# Nanobody substitutions against the endonuclease VapC

The target was the bacterial tRNA(fMet)-specific endonuclease VapC, and the binder was a nanobody directed at a largely helical site on its surface.

Target sequence: MYLVDTNVWLERFLEQAKAEEVREFLDRTPSDQLCLTDFALHSIGIVLARLGKPEAFVLFVRDTLLDGAVSLVRLDPEDMQALVGIMEQYRLDFDDAYQYKAAEKYGLVLVSFDSDFDRTTLGRKTPEQVLQER

Starting nanobody: QVQLVESGGGLVQPGGSLRLSCVDSRSVPNILIRNWYRQAPGKERELVAALVKYGITDYADSVKGRFTISRDNAKNTVYLQMRDLKPEDTAVYYCNLDLEYRPGDNPWGQGTQVTVSS

Predicted starting complex, target first:
């Protein structure tokens, strides 16, 4: 099971330089093996709305969560004390600490372009690294 | 409070280049999107370029391939590199920040005038 970070989703849907790498990863990975945090969903929504692309957000939700099998995961209130510790221990911002804790709690492989996760115990894999292991 | 100062505008001939700067003197944390907007006389303010957290960029179709948004975090500065300028690029250019936890109405600065004419 993979937790796909915000930057990976946005890379694909805003057709950035690594969009083809992400497309191949998503095409070769069954959507029931993919997770998205509630936090990342909100961040994607805010970004797309601010860029004047609210219809893209509707399509994203439809294709991943409604018609797809991507799992929406969240943290509970009792997890929040651990977030502050994770921020301090690994020098992560709140967004990254939330994603890290979700991956840790649910035993997920974090898929991200953010190298800040390289200093953590769990680390991360890029979409290309996941593809190379298959 | 966000305090943004735009600079680098001026008068330039068609085909010319300018680099706009936007300094965030308050060094605000948790920036989600760094934006450049422009407003020509009698027109609505339009988004020109955006640099999203994680390095994602988005551009208006009219400027793709000619404009590049970038940042220098050590200087708390956002840049808009404008190349191959055209008369239709004439406008006041504004920067604006969208914060992760306080989306919405950041104040607009005075902007910087870009005028492209022969």
């Amino acid at each position: 099971m993979y937790l796909v970070d915000t930057n990976v989703w946005l890379e694909r849907f805003l057709e950035q330089a690594k969009a083809e790498e992400v497309r191949e990863f998503l095409d070769r990975t069954p959507s029931d093996q993919l997770c998205l945090t509630d936090f990342a969903l909100h961040s994607i929504g805010i970004v797309l709305a601010r860029l004047g692309k609210p219809e893209a957000f509707v399509l994203f939700v439809r294709d991943t969560l409604l018609d797809g099998a991507v799992s929406l995961v969240r943290l509970d209130p009792e997890d929040m004390q651990a977030l502050v510790g994770i921020m301090e221990q690994y020098r992560l911002d709140f967004d990254d600490a939330y994603q890290y804790k979700a991956a840790e709690k649910y035993g997920l492989v974090l898929v991200s372009f953010d190298s800040d996760f390289d200093r953590t115990t769990l680390g991360r894999k890029t979409p290309e690294q996941v593809l190379q292991e298959r | 409070q966000v305090q943004l100062v735009e600079s680098g505008g001026g008068l330039v001939q068609p085909g010319g280049s300018l680099r706009l700067s936007c300094v965030d003197s308050r060094s605000v944390p948790n920036i989600l999107i760094r934006n450049w907007y422009r407003q020509a006389p009698g027109k609505e303010r339009e988004l020109v370029a955006a640099l999203v957290k994680y390095g994602i960029t988005d551009y208006a179709d009219s400027v793709k391939g000619r404009f590049t948004i970038s940042r220098d975090n050590a200087k708390n500065t956002v840049y808009l590199q404008m190349r191959d300028l055209k008369p239709e690029d004439t406008a006041v250019y504004y920067c604006n920040l969208d914060l992760e936890y306080r989306p919405g109405d950041n104040p607009w600065g005075q902007g910087t005038q870009v005028t492209v004419s022969s």

The site combined hydrophobic residues (Leu10, Leu14, Ile46, Val47, Leu51), polar ones (Thr6, Asn7, Gln16, Ser43) and charged ones (Glu11, Arg50, Lys53, Asp95). Numbering is sequential along each chain, not by an antibody scheme, and all substitutions were in the nanobody. All structures and binding outcomes here were computed, not measured.

## D98T

This CDR3 variant performed about level with the starting design in silico and was not kept. Binder Asp98 had formed a salt bridge with target Arg50, whereas threonine offered a hydrogen bond. Binder Asp105 picked up a salt bridge to the same arginine, which may have compensated.

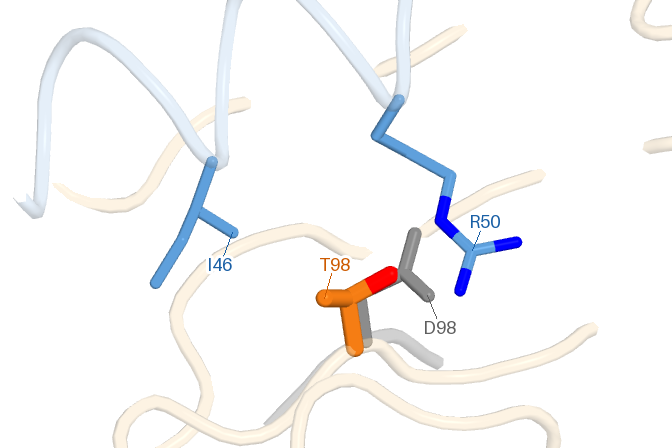
D98T near target Ile46 and Arg50, with the old side chain in gray, the new one in orange and target residues in blue. These views use one predicted model apiece and draw its polar contacts as dashes; some don't hold up in repeat predictions, and the text doesn't count them.

## Y54K, I56V, Y101A and G104F

The variant underperformed the starting design in silico. Binder Tyr54 and Ile56 in CDR2 had rested against target Thr6, Asn7, Leu10, Leu14 and Gln16, while Tyr101 had hydrogen-bonded to target Asp95. No reliable binding orientation emerged, so the loss could not be traced to one substitution.

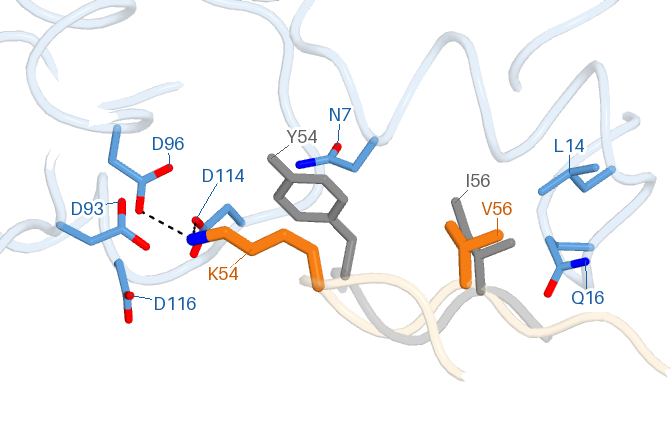
Y54K and I56V, with target Asn7, Leu14, Gln16 and nearby aspartates.

## L32F, V52M, K53E and Y54L

These substitutions underperformed by a wide margin in silico, and the complex could not be modelled with confidence. Binder Lys53 had paired with target Asp93 and Asp95, where glutamate would be expected to meet repulsion. The other substitutions reshaped the packing against target Thr6, Asn7, Ile46 and Val47 and may also have contributed.

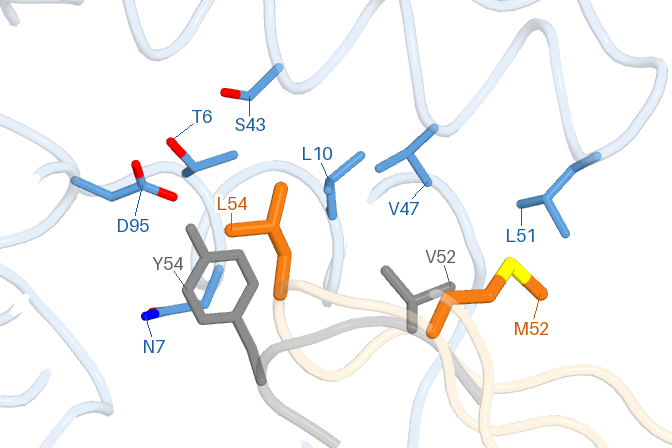
Y54L and V52M, with target residues including Thr6, Asn7 and Val47.

## T57P

Proline at this CDR2 position severely underperformed in silico. The backbone of binder Thr57 had hydrogen-bonded to target Gln16, and the variant had no dependable pose. Proline lacks an amide hydrogen and restricts the backbone, either of which could have disrupted that contact.

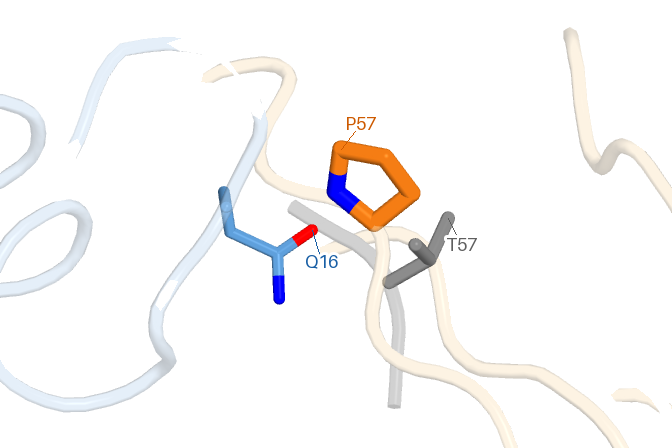
T57P beside target Gln16.

## D58E and D98Q

The pair roughly matched the starting design in silico and was set aside. Binder Glu58 preserved the salt bridge to target Lys53, while Gln98 only grazed target Arg50. A new hydrogen bond from binder Tyr54 to target Ser43 may have helped offset the lost charge pairing at Arg50.

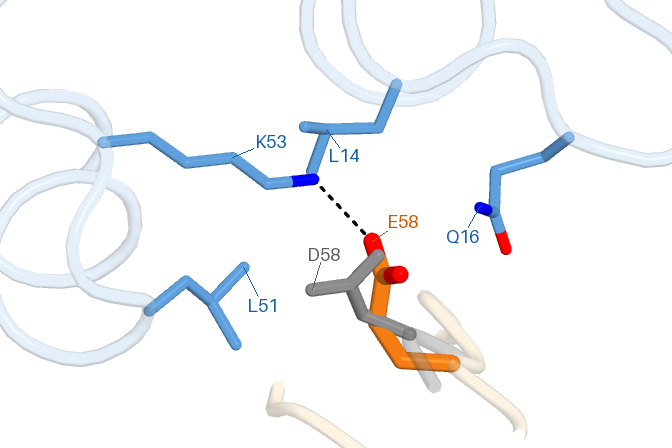
D58E, with target Leu14, Gln16, Leu51 and Lys53.

## I56M

In silico, this substitution made little difference, and the starting design remained the running best. Methionine kept isoleucine's contacts with target Leu10, Leu14 and Gln16 and also reached Asn7. Binder Tyr101 lost its hydrogen bond to target Asp95, and the extra nonpolar reach brought no evident net benefit.

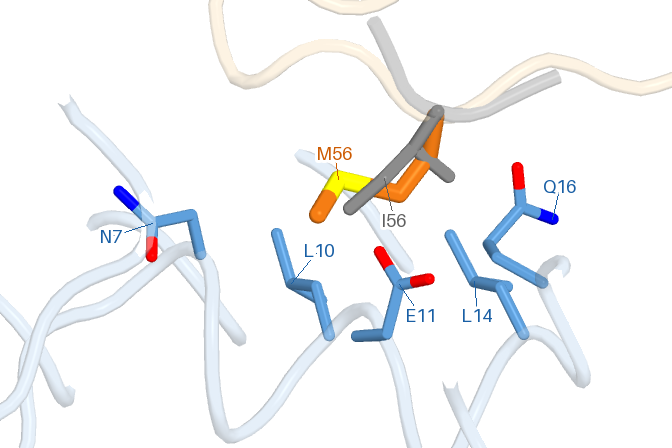
I56M among target Asn7, Leu10, Glu11, Leu14 and Gln16.

## V52T and I56Q

This variant outperformed the starting design in silico and became the running best. Binder Gln56 retained isoleucine's packing, and its amide added hydrogen bonds to target Glu11 and the backbone of Asn7. Thr52 touched target Val47 more lightly than valine had. The new hydrogen bonds were a plausible source of the gain, although neither substitution was tested alone.

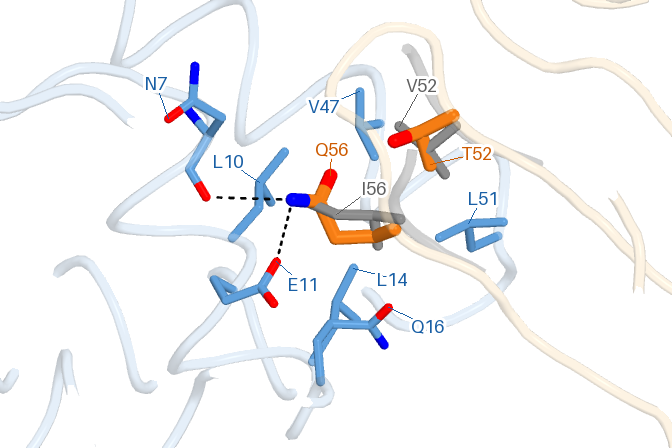
I56Q and V52T, with target residues including Asn7, Glu11 and Val47.

## G104E

Glutamate at this CDR3 position outperformed the running best in silico and was carried forward. Neither the glycine nor its replacement made persistent contact with the target. Binder Thr52 now packed against target Val47, but the contacts did not clearly explain the improvement.

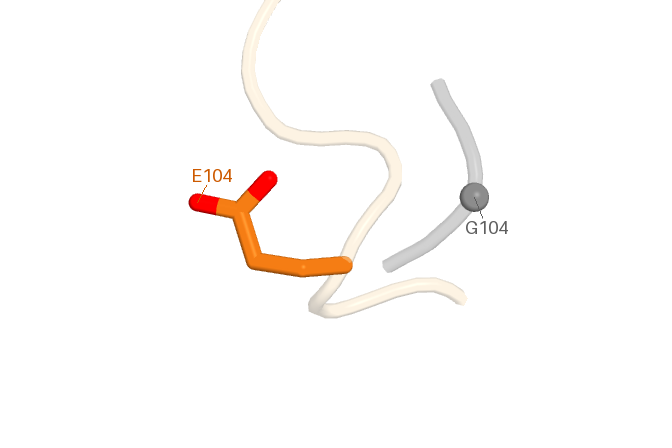
G104E, with the earlier binder laid onto the new pose and no target residue close enough to be drawn.

## N30G and I33L

These CDR1 substitutions left performance in silico essentially unchanged and were not adopted. Binder position 30 had no stable target contact before or after. Leu33 lay against target Arg50 and Leu51 as isoleucine had, suggesting that either isomer suited this surface.

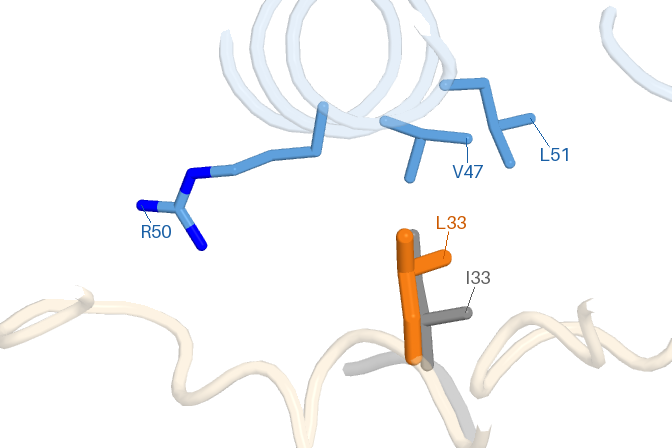
I33L, with target Val47, Arg50 and Leu51.

## Q56I, D58E, D98E and L99F

Together, these substitutions greatly underperformed the running best in silico. Binder Ile56 could not make glutamine's hydrogen bonds to target Asn7 and Glu11, and packing by binder Ile33 on Leu51 and Thr52 on Val47 disappeared. Both salt bridges at the substituted positions survived, as did the backbone hydrogen bond from binder position 99 to target Arg50. The missing bonds at position 56 probably mattered, but their share was not isolated.

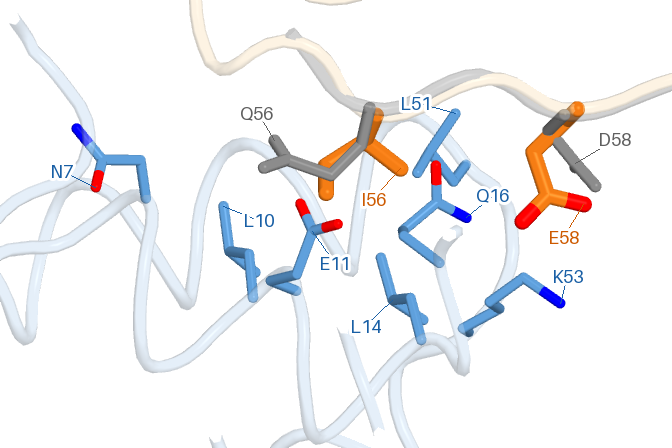
Q56I and D58E, with target residues including Asn7, Glu11, Leu51 and Lys53.

## L32W, Y54W, T57S and P103Q

The variant underperformed heavily in silico. Binder Trp54 lost the hydrogen bonds that tyrosine made to target Ser43 and Asp95 in the running best. Trp32 shifted from target Val47 and Arg50 toward Ser43, and Gln103 gave up proline's contact with Arg50, while Ser57 kept the backbone bond to Gln16. The bulky indoles may have fitted poorly, though no single cause was established.

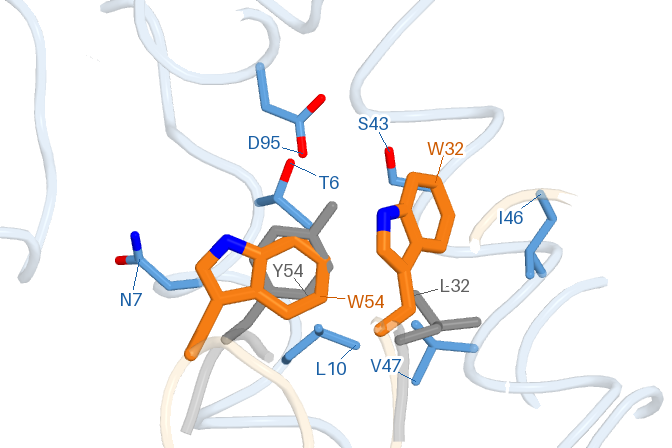
Y54W and L32W, with target residues including Ser43, Ile46, Val47 and Asp95.

## L32K, Y54R, T57A and E100Y

This combination also underperformed by a large margin in silico. Positive charges replaced binder Leu32 and Tyr54, both of which had covered hydrophobic target residues, including Val47. Positions 57 and 100 had made backbone hydrogen bonds to target Gln16 and Arg50. Charge against a nonpolar surface was a possible cause, but no trustworthy pose was available to check it.

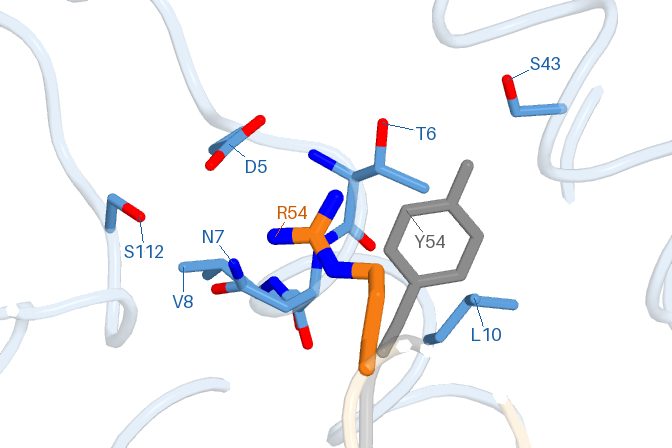
Y54R laid onto the earlier design's pose, with target residues including Thr6, Asn7, Leu10 and Ser43.

## L32V, I33L, T57S and D58E

These conservative substitutions outperformed the running best in silico, and all were retained. Binder Val32, Leu33 and Ser57 preserved their predecessors' contacts. The longer Glu58 lay against target Leu51 while still pairing with target Lys53, and binder Asp98 gained packing on Arg50. The benefit may have come from small adjustments in fit, since I33L and D58E had each appeared earlier in variants that made no difference.

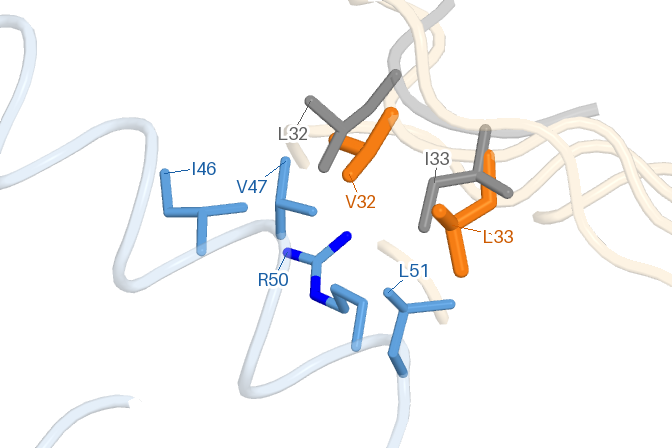
L32V and I33L, with target Ile46, Val47, Arg50 and Leu51.

## V32Y

Tyrosine underperformed valine in silico at this CDR1 position. Binder Val32 had contacted target Ile46, Val47 and Arg50, but the ring reached only Ile46. As with tryptophan earlier, a larger side chain engaged less of this patch, suggesting that a compact aliphatic group fitted better.

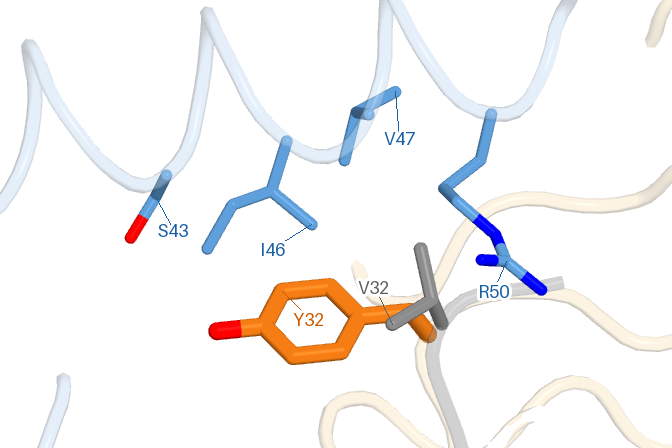
V32Y, with target Ser43, Ile46, Val47 and Arg50.

## D98E

The variant underperformed in silico, and Asp98 was retained. Binder Glu98 kept the salt bridge to target Arg50 but no longer packed against it. Charge alone therefore seemed insufficient, and the added methylene may have spoiled the geometry of the pair.

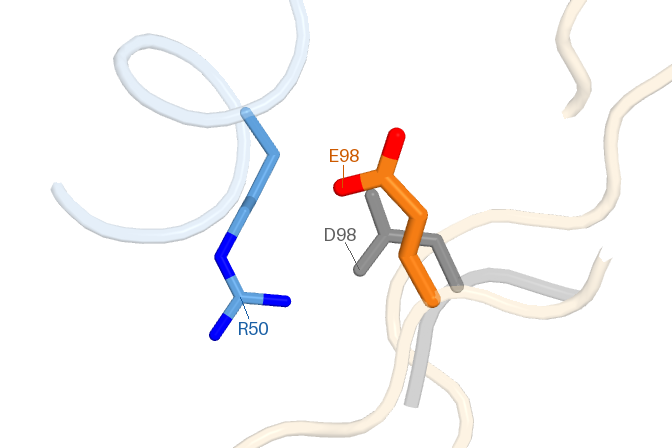
D98E beside target Arg50.

## D98W

In silico, tryptophan underperformed the running best by far. It packed against target Arg50 but could not form aspartate's salt bridge. Because neutral threonine and glutamine had been tolerated in earlier backgrounds, the large, mostly nonpolar ring probably mattered beyond the loss of charge.

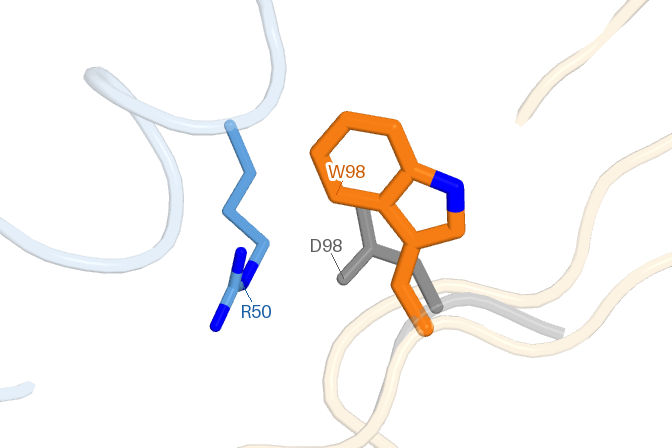
D98W beside target Arg50.

## The final design and what the predictions favor

The best design overall combined L32V, I33L, V52T, I56Q, T57S, D58E and G104E. It far outperformed the starting design in silico, and its interface was predicted with moderate confidence.

Final nanobody: QVQLVESGGGLVQPGGSLRLSCVDSRSVPNIVLRNWYRQAPGKERELVAALTKYGQSEYADSVKGRFTISRDNAKNTVYLQMRDLKPEDTAVYYCNLDLEYRPEDNPWGQGTQVTVSS

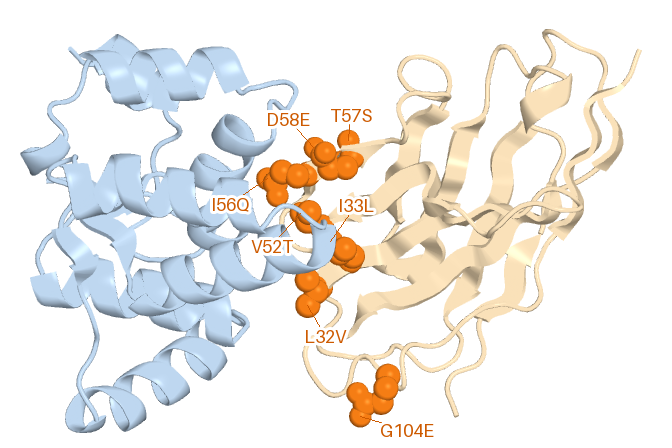
The final complex, with the target in pale blue, the binder in pale orange and side chains that differ from the start as orange spheres.

In CDR2, the predictions favored binder Lys53 opposite target Asp95, and a tyrosine at 54 that packed on Thr6, Asn7, Leu10 and Val47 while hydrogen-bonding to Ser43 and Asp95. Every variant replacing either residue underperformed, although each also carried other substitutions. The preferred designs had a small side chain at 52, a glutamine at 56 combining packing with hydrogen bonds, serine or threonine at 57, and an acid at 58 facing target Lys53.

Around target Ile46, Val47, Arg50 and Leu51, the predictions favored aliphatic side chains at binder positions 32 and 33. Target Arg50 was also held by binder Asp98 and the backbones of Leu99 and Glu100. Glu104 was favored without a lasting contact of its own. The clearest choices to avoid were proline at 57, an aromatic ring at 32, and glutamate or tryptophan at 98.